The target was UPF0102 protein COU86_00570 from Candidatus Roizmanbacteria.

Target sequence: MGKNNLVTGKIGENLSASYLIDHGFEIINRNFYSRWGEIDLIAKKDNKVYFFEVKTRIGTDKGQPYEAVNYYKLIGLKRAINYYLLKNKLNDCKLSLEIISVELNSDKSLKKLKIYQGPEMR

Starting minibinder sequence: MEKQYTALISKIKGNSLSLIRAYKGKDEDAVIEKAKKFAKKQPDDMIASIYAYEKDDDGKSYEFKEEKLKFLKKKKKK

Backbone model:
Amino acid sequence: MGKNNLVTGKIGENLSASYLIDHGFEIINRNFYSRWGEIDLIAKKDNKVYFFEVKTRIGTDKGQPYEAVNYYKLIGLKRAINYYLLKNKLNDCKLSLEIISVELNSDKSLKKLKIYQGPEMR
Amino acid sequence: MEKQYTALISKIKGNSLSLIRAYKGKDEDAVIEKAKKFAKKQPDDMIASIYAYEKDDDGKSYEFKEEKLKFLKKKKKK
């Protein structure tokens, strides 16, 4: 159960990275770790830095609200972004925090991939 | 010791925040002023989250302050 969830998540991240590359993004980092949380993908396009949280599901999983990020997760993501800025000496930048929703078929092939800008506040 | 400040600037759209700009610097007033100038020029309602960090002797950064500034547009009348 947990091992399959890790494999599913990795498949989703790989599909997301491939999708971003195909759409003109340059992948800067994957799985950027901070003490407040991890940023799944960091990419650049058109002089803008994108921070992506990837959520992967098989079919229609219930109880995983891909449209909403709980308050504590949002705090963690913002603080991980701050850590990235501090570590990489970025003083002024355009940026975005976005959610990539990856839906897989039961055979783990891609069913749907959608990007949402701005996680919902709770 | 060494203090640094960041501003994370977001558009407010209903129940969601769209992060669009960041500033970082060692002068708190300068970071806040940049955030204010940017946010006030945007057509959307905006929020700026201002964070302050200090490095310890081991080089780890610790947040010691968070402040939120809201920039709400007036409603238009016909």

All structures and outcomes described here were predicted by computation, and none was measured.

## Variant 1: positions 4, 17 and 21

The binder received glutamate in place of Gln4, alanine in place of Leu17 and histidine in place of Arg21. Benchmarked against the starting design, this variant ranked higher for predicted binding and became the current lead. His21 traded arginine's salt bridge with target Asp92 for hydrogen bonds to Asp92 and the Cys93 backbone. Glu4 still touched target Leu86, while Ala17 gave up leucine's backbone bond to target Pro119 and contact with Met121. No single substitution could be credited.

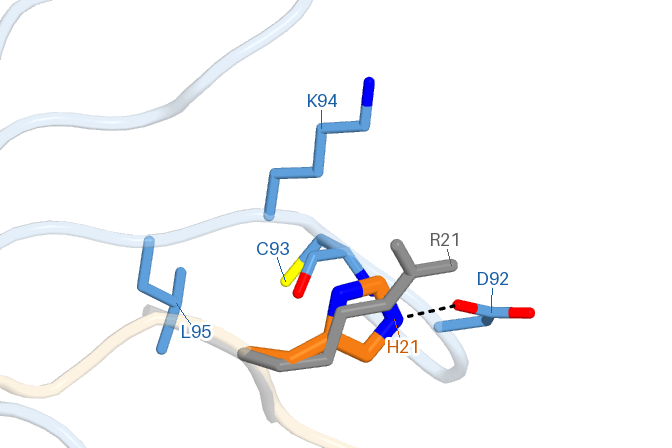
Histidine (new, orange) in place of Arg21 (old, gray), with target Asp92, Cys93, Lys94 and Leu95 in blue. Dashes in these pictures mark polar contacts in a single prediction; the discussion ignores those that don't recur across predictions.

## Variant 2: position 15

The variant with glutamine in place of binder Asn15 was no different from the current lead in predicted binding and was not kept. Asparagine in this loop had only grazed target Met121 and Arg122, and glutamine grazed Arg122 alone, so little seemed at stake.

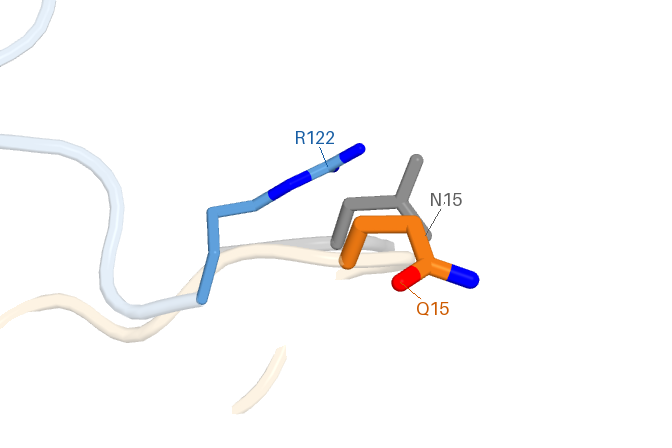
Glutamine in place of Asn15, near target Arg122.

## Variant 3: position 8

Introducing phenylalanine in place of Leu8, in the binder's first strand, brought a predicted decline in binding. The ring kept leucine's contacts with Lys78 and Asn82 on the target helix and also reached Ile81. However, binder Glu4 lost target Leu86, and binder Tyr51 shifted from target Asn82 to Lys78, suggesting that the extra bulk displaced its neighbors.

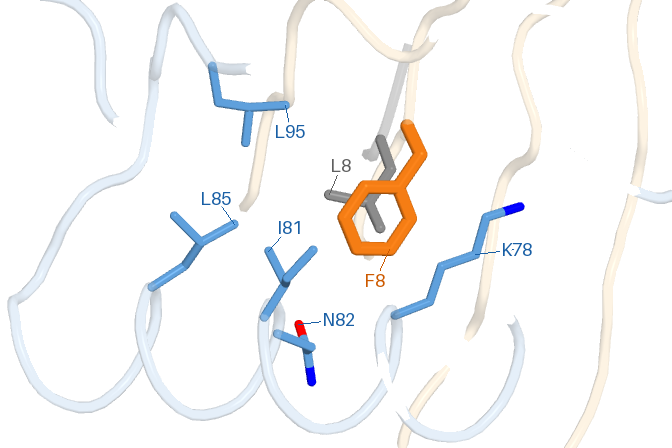
Phenylalanine in place of Leu8, with target Lys78, Ile81, Asn82, Leu85 and Leu95.

## Variant 4: position 21

With aspartate in place of binder His21, the predicted association seemed to deteriorate sharply. Histidine had hydrogen-bonded to target Asp92 and rested against Cys93 and Lys94, whereas the variant could not be placed reliably on the target. Repulsion between the new carboxylate and Asp92 was a plausible cause.

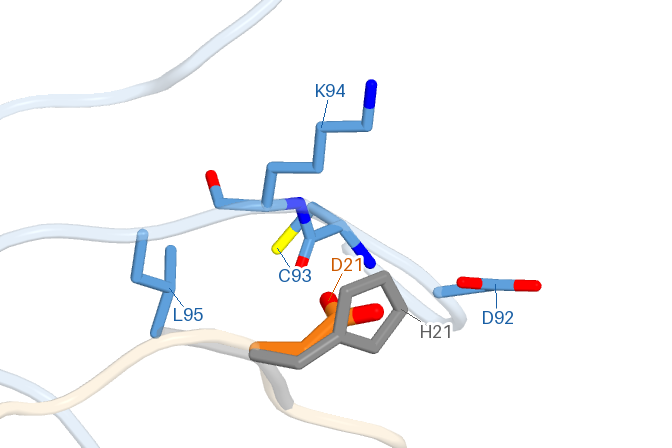
Aspartate in place of His21, overlaid on the earlier design's pose, with target Asp92, Cys93, Lys94 and Leu95.

## Variant 5: position 24

Benchmarked against the current lead, the variant with alanine in place of binder Lys24 ranked higher for predicted binding and was carried forward. Lysine, in the second strand, had touched target Leu85, Leu86, Lys89, Leu90 and Asn91. Alanine kept only the backbone hydrogen bond to Asn91, while binder Thr6 settled against target Asn82 and Leu86. Removing a long, charged side chain from beside leucines and another lysine may have let the surfaces fit more closely.

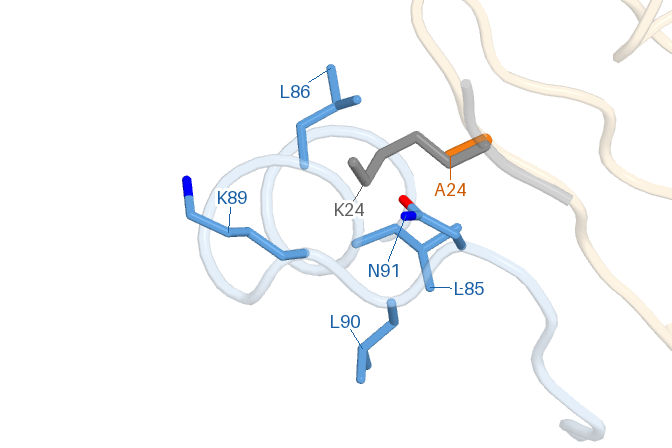
Alanine in place of Lys24, with target Leu85, Leu86, Lys89, Leu90 and Asn91.

## Variant 6: position 51

The variant carrying threonine in place of binder Tyr51 was predicted to bind about as well as the current lead, which was retained. The tyrosine, in the third strand, had leaned on target Asn82, while threonine scarcely reached Lys78 or Asn82. The ring therefore appeared dispensable in this design.

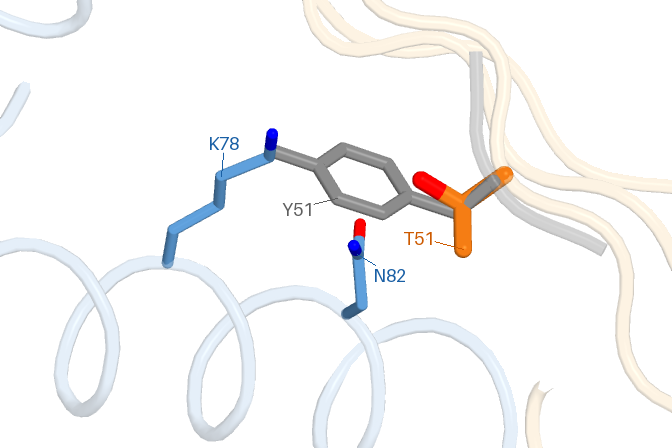
Threonine in place of Tyr51, near target Lys78 and Asn82.

## Variant 7: positions 4, 8 and 21

Introducing aspartate in place of Glu4, phenylalanine in place of Leu8 and asparagine in place of His21 gave a large predicted decline in binding. These binder residues had engaged target Leu86, Lys78 and Asn82, and the stretch from Asp92 to Lys94, respectively, but no dependable arrangement emerged for the variant. Phe8 had already been unfavorable alone, although its share here could not be separated.

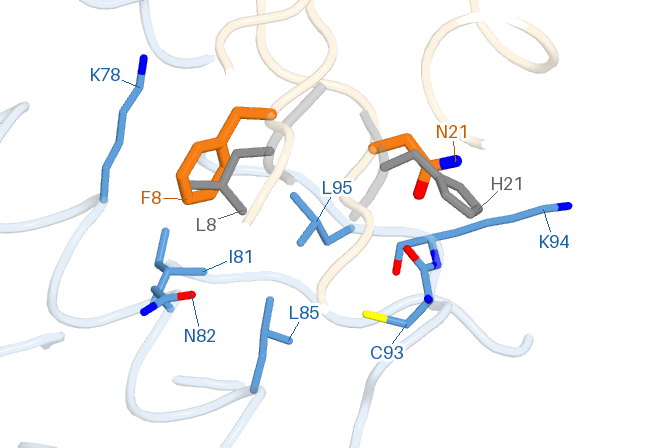
Asparagine in place of His21 and phenylalanine in place of Leu8, with target Lys78, Ile81, Asn82, Leu85 and Cys93 to Leu95.

## Variant 8: position 8

With lysine in place of binder Leu8, the modelled association appeared to weaken greatly. Leucine's close fit against target Lys78 and Asn82 gave way to hydrogen bonds with the Lys78 backbone and Asn82. These probably could not repay the cost of confining a positive charge beside Lys78. Together with the phenylalanine result, this suggested a site suited to a medium-sized aliphatic residue.

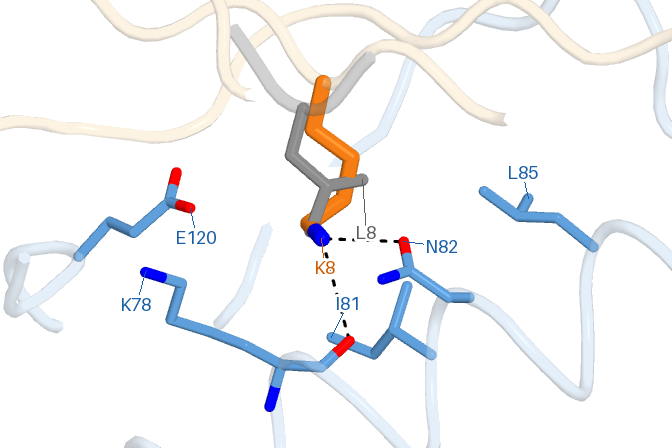
Lysine in place of Leu8, with target Lys78, Ile81, Asn82, Leu85 and Glu120.

## Variant 9: position 21

Benchmarked against the current lead, the variant with tyrosine in place of binder His21 ranked about equally for predicted binding and was not adopted. Tyrosine lost the bond to the target's Cys93 backbone, but still hydrogen-bonded to Asp92 and lay along Cys93 and Lys94. Either ring, able to donate a hydrogen bond, seemed to suit this site.

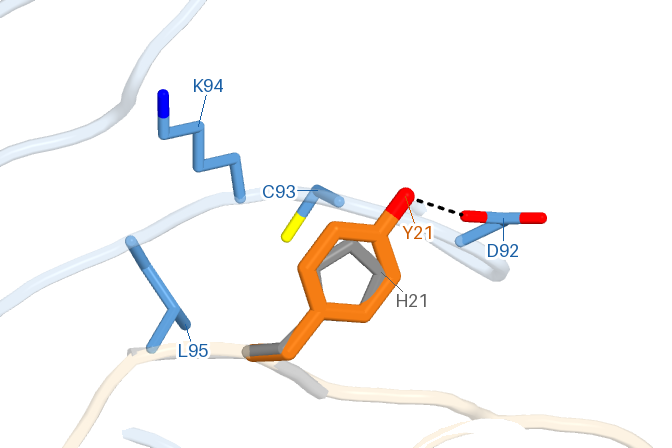
Tyrosine in place of His21, with target Asp92, Cys93, Lys94 and Leu95.

## Variant 10: position 63

The variant with glutamine in place of binder Glu63 was comparable to the current lead in predicted binding and was set aside. Glutamate, in the fourth strand, had formed a salt bridge with target Arg79, whereas the neutral amide made no persistent contact. The ion pair apparently added little, as is common where water competes for the charges.

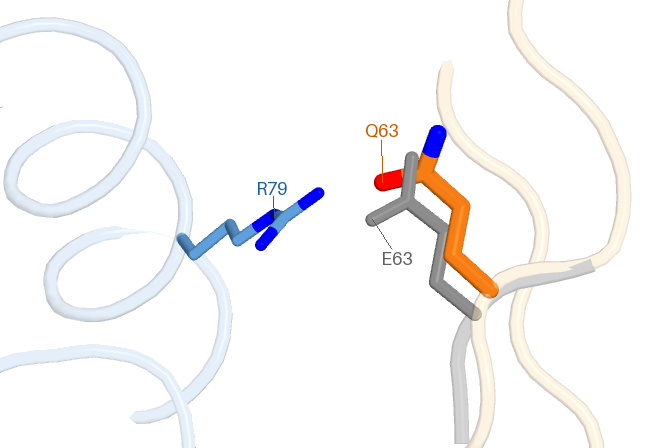
Glutamine in place of Glu63, near target Arg79.

## Variant 11: position 63

Introducing methionine in place of binder Glu63 produced no clear shift in predicted binding, and glutamate stayed. Methionine only brushed target Arg79. Losing the salt bridge was thus tolerated with both a polar and a nonpolar replacement.

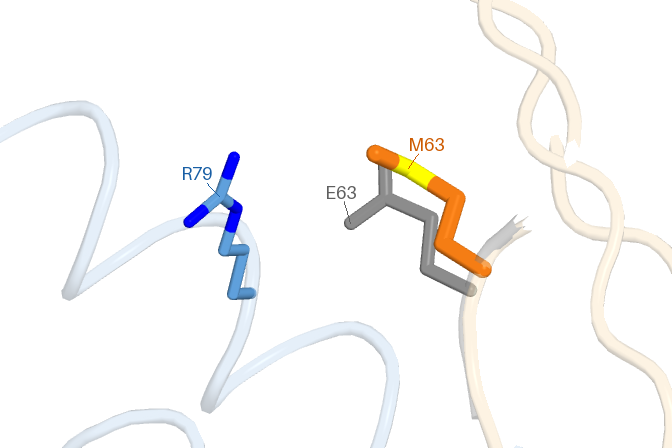
Methionine in place of Glu63, near target Arg79.

## Variant 12: position 62

With threonine in place of binder Tyr62, the predicted association seemed to hold, and the current lead was unchanged. Tyrosine had made only glancing contact with Arg35 and Trp36 in a target loop, and threonine just reached Arg35, consistent with a peripheral position.

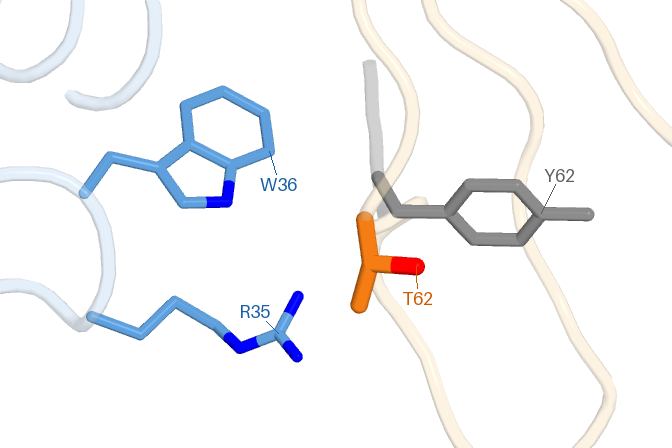
Threonine in place of Tyr62, near target Arg35 and Trp36.

## Variant 13: position 6

Benchmarked against the current lead, the variant with valine in place of binder Thr6 ranked higher for predicted binding and replaced it. Valine, similar in shape, gave up threonine's hydrogen bond to target Asn82 but stayed against Asn82 and Leu86. Binder Tyr51 also gained contact with target Arg79. A methyl group probably suited the surface beside Leu86 better than a hydroxyl, which is costly to remove from water.

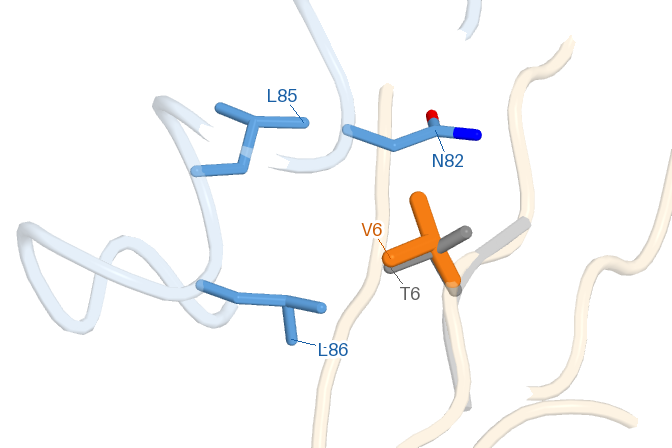
Valine in place of Thr6, with target Asn82, Leu85 and Leu86.

## Variant 14: positions 6, 51 and 62

The variant combining leucine in place of Val6, tryptophan in place of Tyr51 and aspartate in place of Tyr62 was predicted to be a much weaker binder than the current lead. Leu6 additionally reached target Leu85, Trp51 remained against Arg79 and Asn82, and Asp62 formed a salt bridge with Arg35. Meanwhile, binder Tyr53 lost target Trp36, and binder Glu66 lost a salt bridge with target Arg79. Crowding against the helix was possible, but no substitution was isolated.

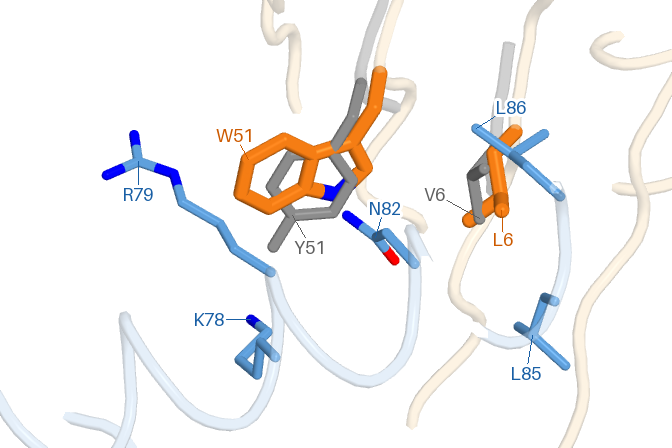
Leucine in place of Val6 and tryptophan in place of Tyr51, with target Lys78, Arg79, Asn82, Leu85 and Leu86.

## Variant 15: position 19

Introducing aspartate in place of Leu19, in the binder's second strand, led to a decline in predicted binding. Leucine had rested on target Leu95, while aspartate instead formed a salt bridge with Lys78. Among other rearrangements, binder Ala22 lost target Leu95, and binder Leu8 moved from target Asn82 to Leu95. The ion pair apparently did not compensate for disturbing this hydrophobic patch.

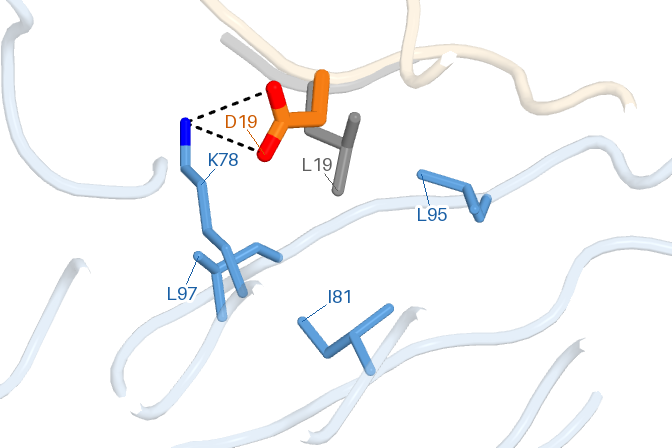
Aspartate in place of Leu19, with target Lys78, Ile81, Leu95 and Leu97.

## Variant 16: positions 19, 53 and 63

With tyrosine in place of Leu19, arginine in place of Tyr53 and tyrosine in place of Glu63 in the binder, the predicted association seemed to deteriorate severely. The binder's placement was too uncertain to assign new contacts. Its Tyr53 had touched target Trp36 and Leu86 and hydrogen-bonded to Asn82. Since position 63 had tolerated other changes, positions 19 and 53 were the likelier causes, although this remained unresolved.

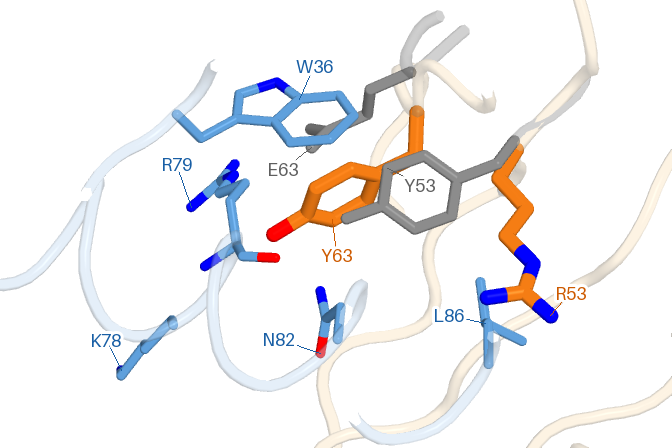
Arginine in place of Tyr53 and tyrosine in place of Glu63, overlaid on the earlier design's pose, with target Trp36, Lys78, Arg79, Asn82 and Leu86.

## Variant 17: positions 4, 19 and 24

The binder received proline in place of Glu4, histidine in place of Leu19 and arginine in place of Ala24. Benchmarked against the current lead, this variant ranked far lower for predicted binding. Pro4 still touched target Leu86, His19 left Leu95 for Lys78 and Leu97, and Arg24 reached Leu86, Lys89 and Asn91. Proline can disrupt a strand, and the other changes echoed less favorable residues at positions 19 and 24, so any of them could have contributed.

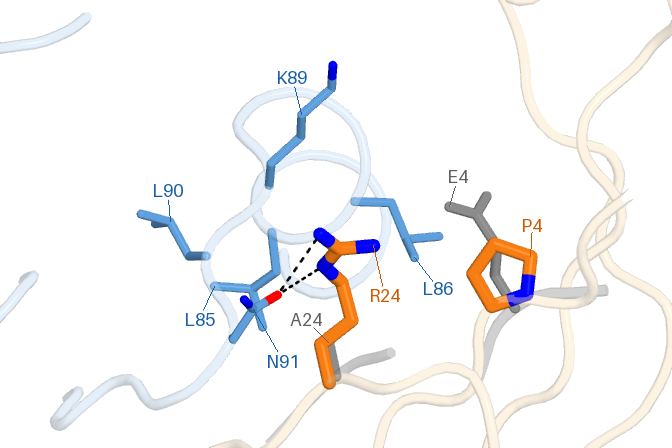
Arginine in place of Ala24 and proline in place of Glu4, with target Leu85, Leu86, Lys89, Leu90 and Asn91.

## Final design and target preferences

Variant 13 was the best overall, carrying Glu4, Val6, Ala17, His21 and Ala24. It was predicted to bind far better than the starting design, with a confidently modelled interface.

Final sequence: MEKEYVALISKIKGNSASLIHAYAGKDEDAVIEKAKKFAKKQPDDMIASIYAYEKDDDGKSYEFKEEKLKFLKKKKKK

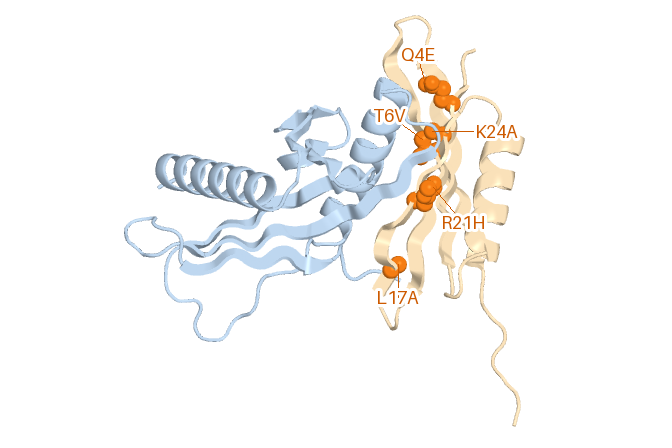
The final complex, with the target in pale blue, the binder in pale orange and side chains that differ from the start as orange spheres.

The predictions favored a binder strand joined to the target through backbone hydrogen bonds, from binder Ile20, Ala22 and Ala24 to target Leu95, Cys93 and Asn91, respectively. Along this strand they favored leucine at position 19 against target Leu95, histidine or tyrosine at 21 to hydrogen-bond with target Asp92, and a small residue at 24.

Against the target helix bearing Lys78, Asn82 and Leu86, they favored compact aliphatic side chains, namely binder Val6 and Leu8. Binder Tyr53 linked this helix to target Trp36, although it was never varied alone. Binder positions 15, 51, 62 and 63 tolerated the single substitutions tried.

The predictions disfavored aspartate at binder positions 19 and 21, lysine or phenylalanine at 8, and lysine at 24. Additional hydrogen bonds or salt bridges did not improve predicted binding when they came at the expense of a close nonpolar fit.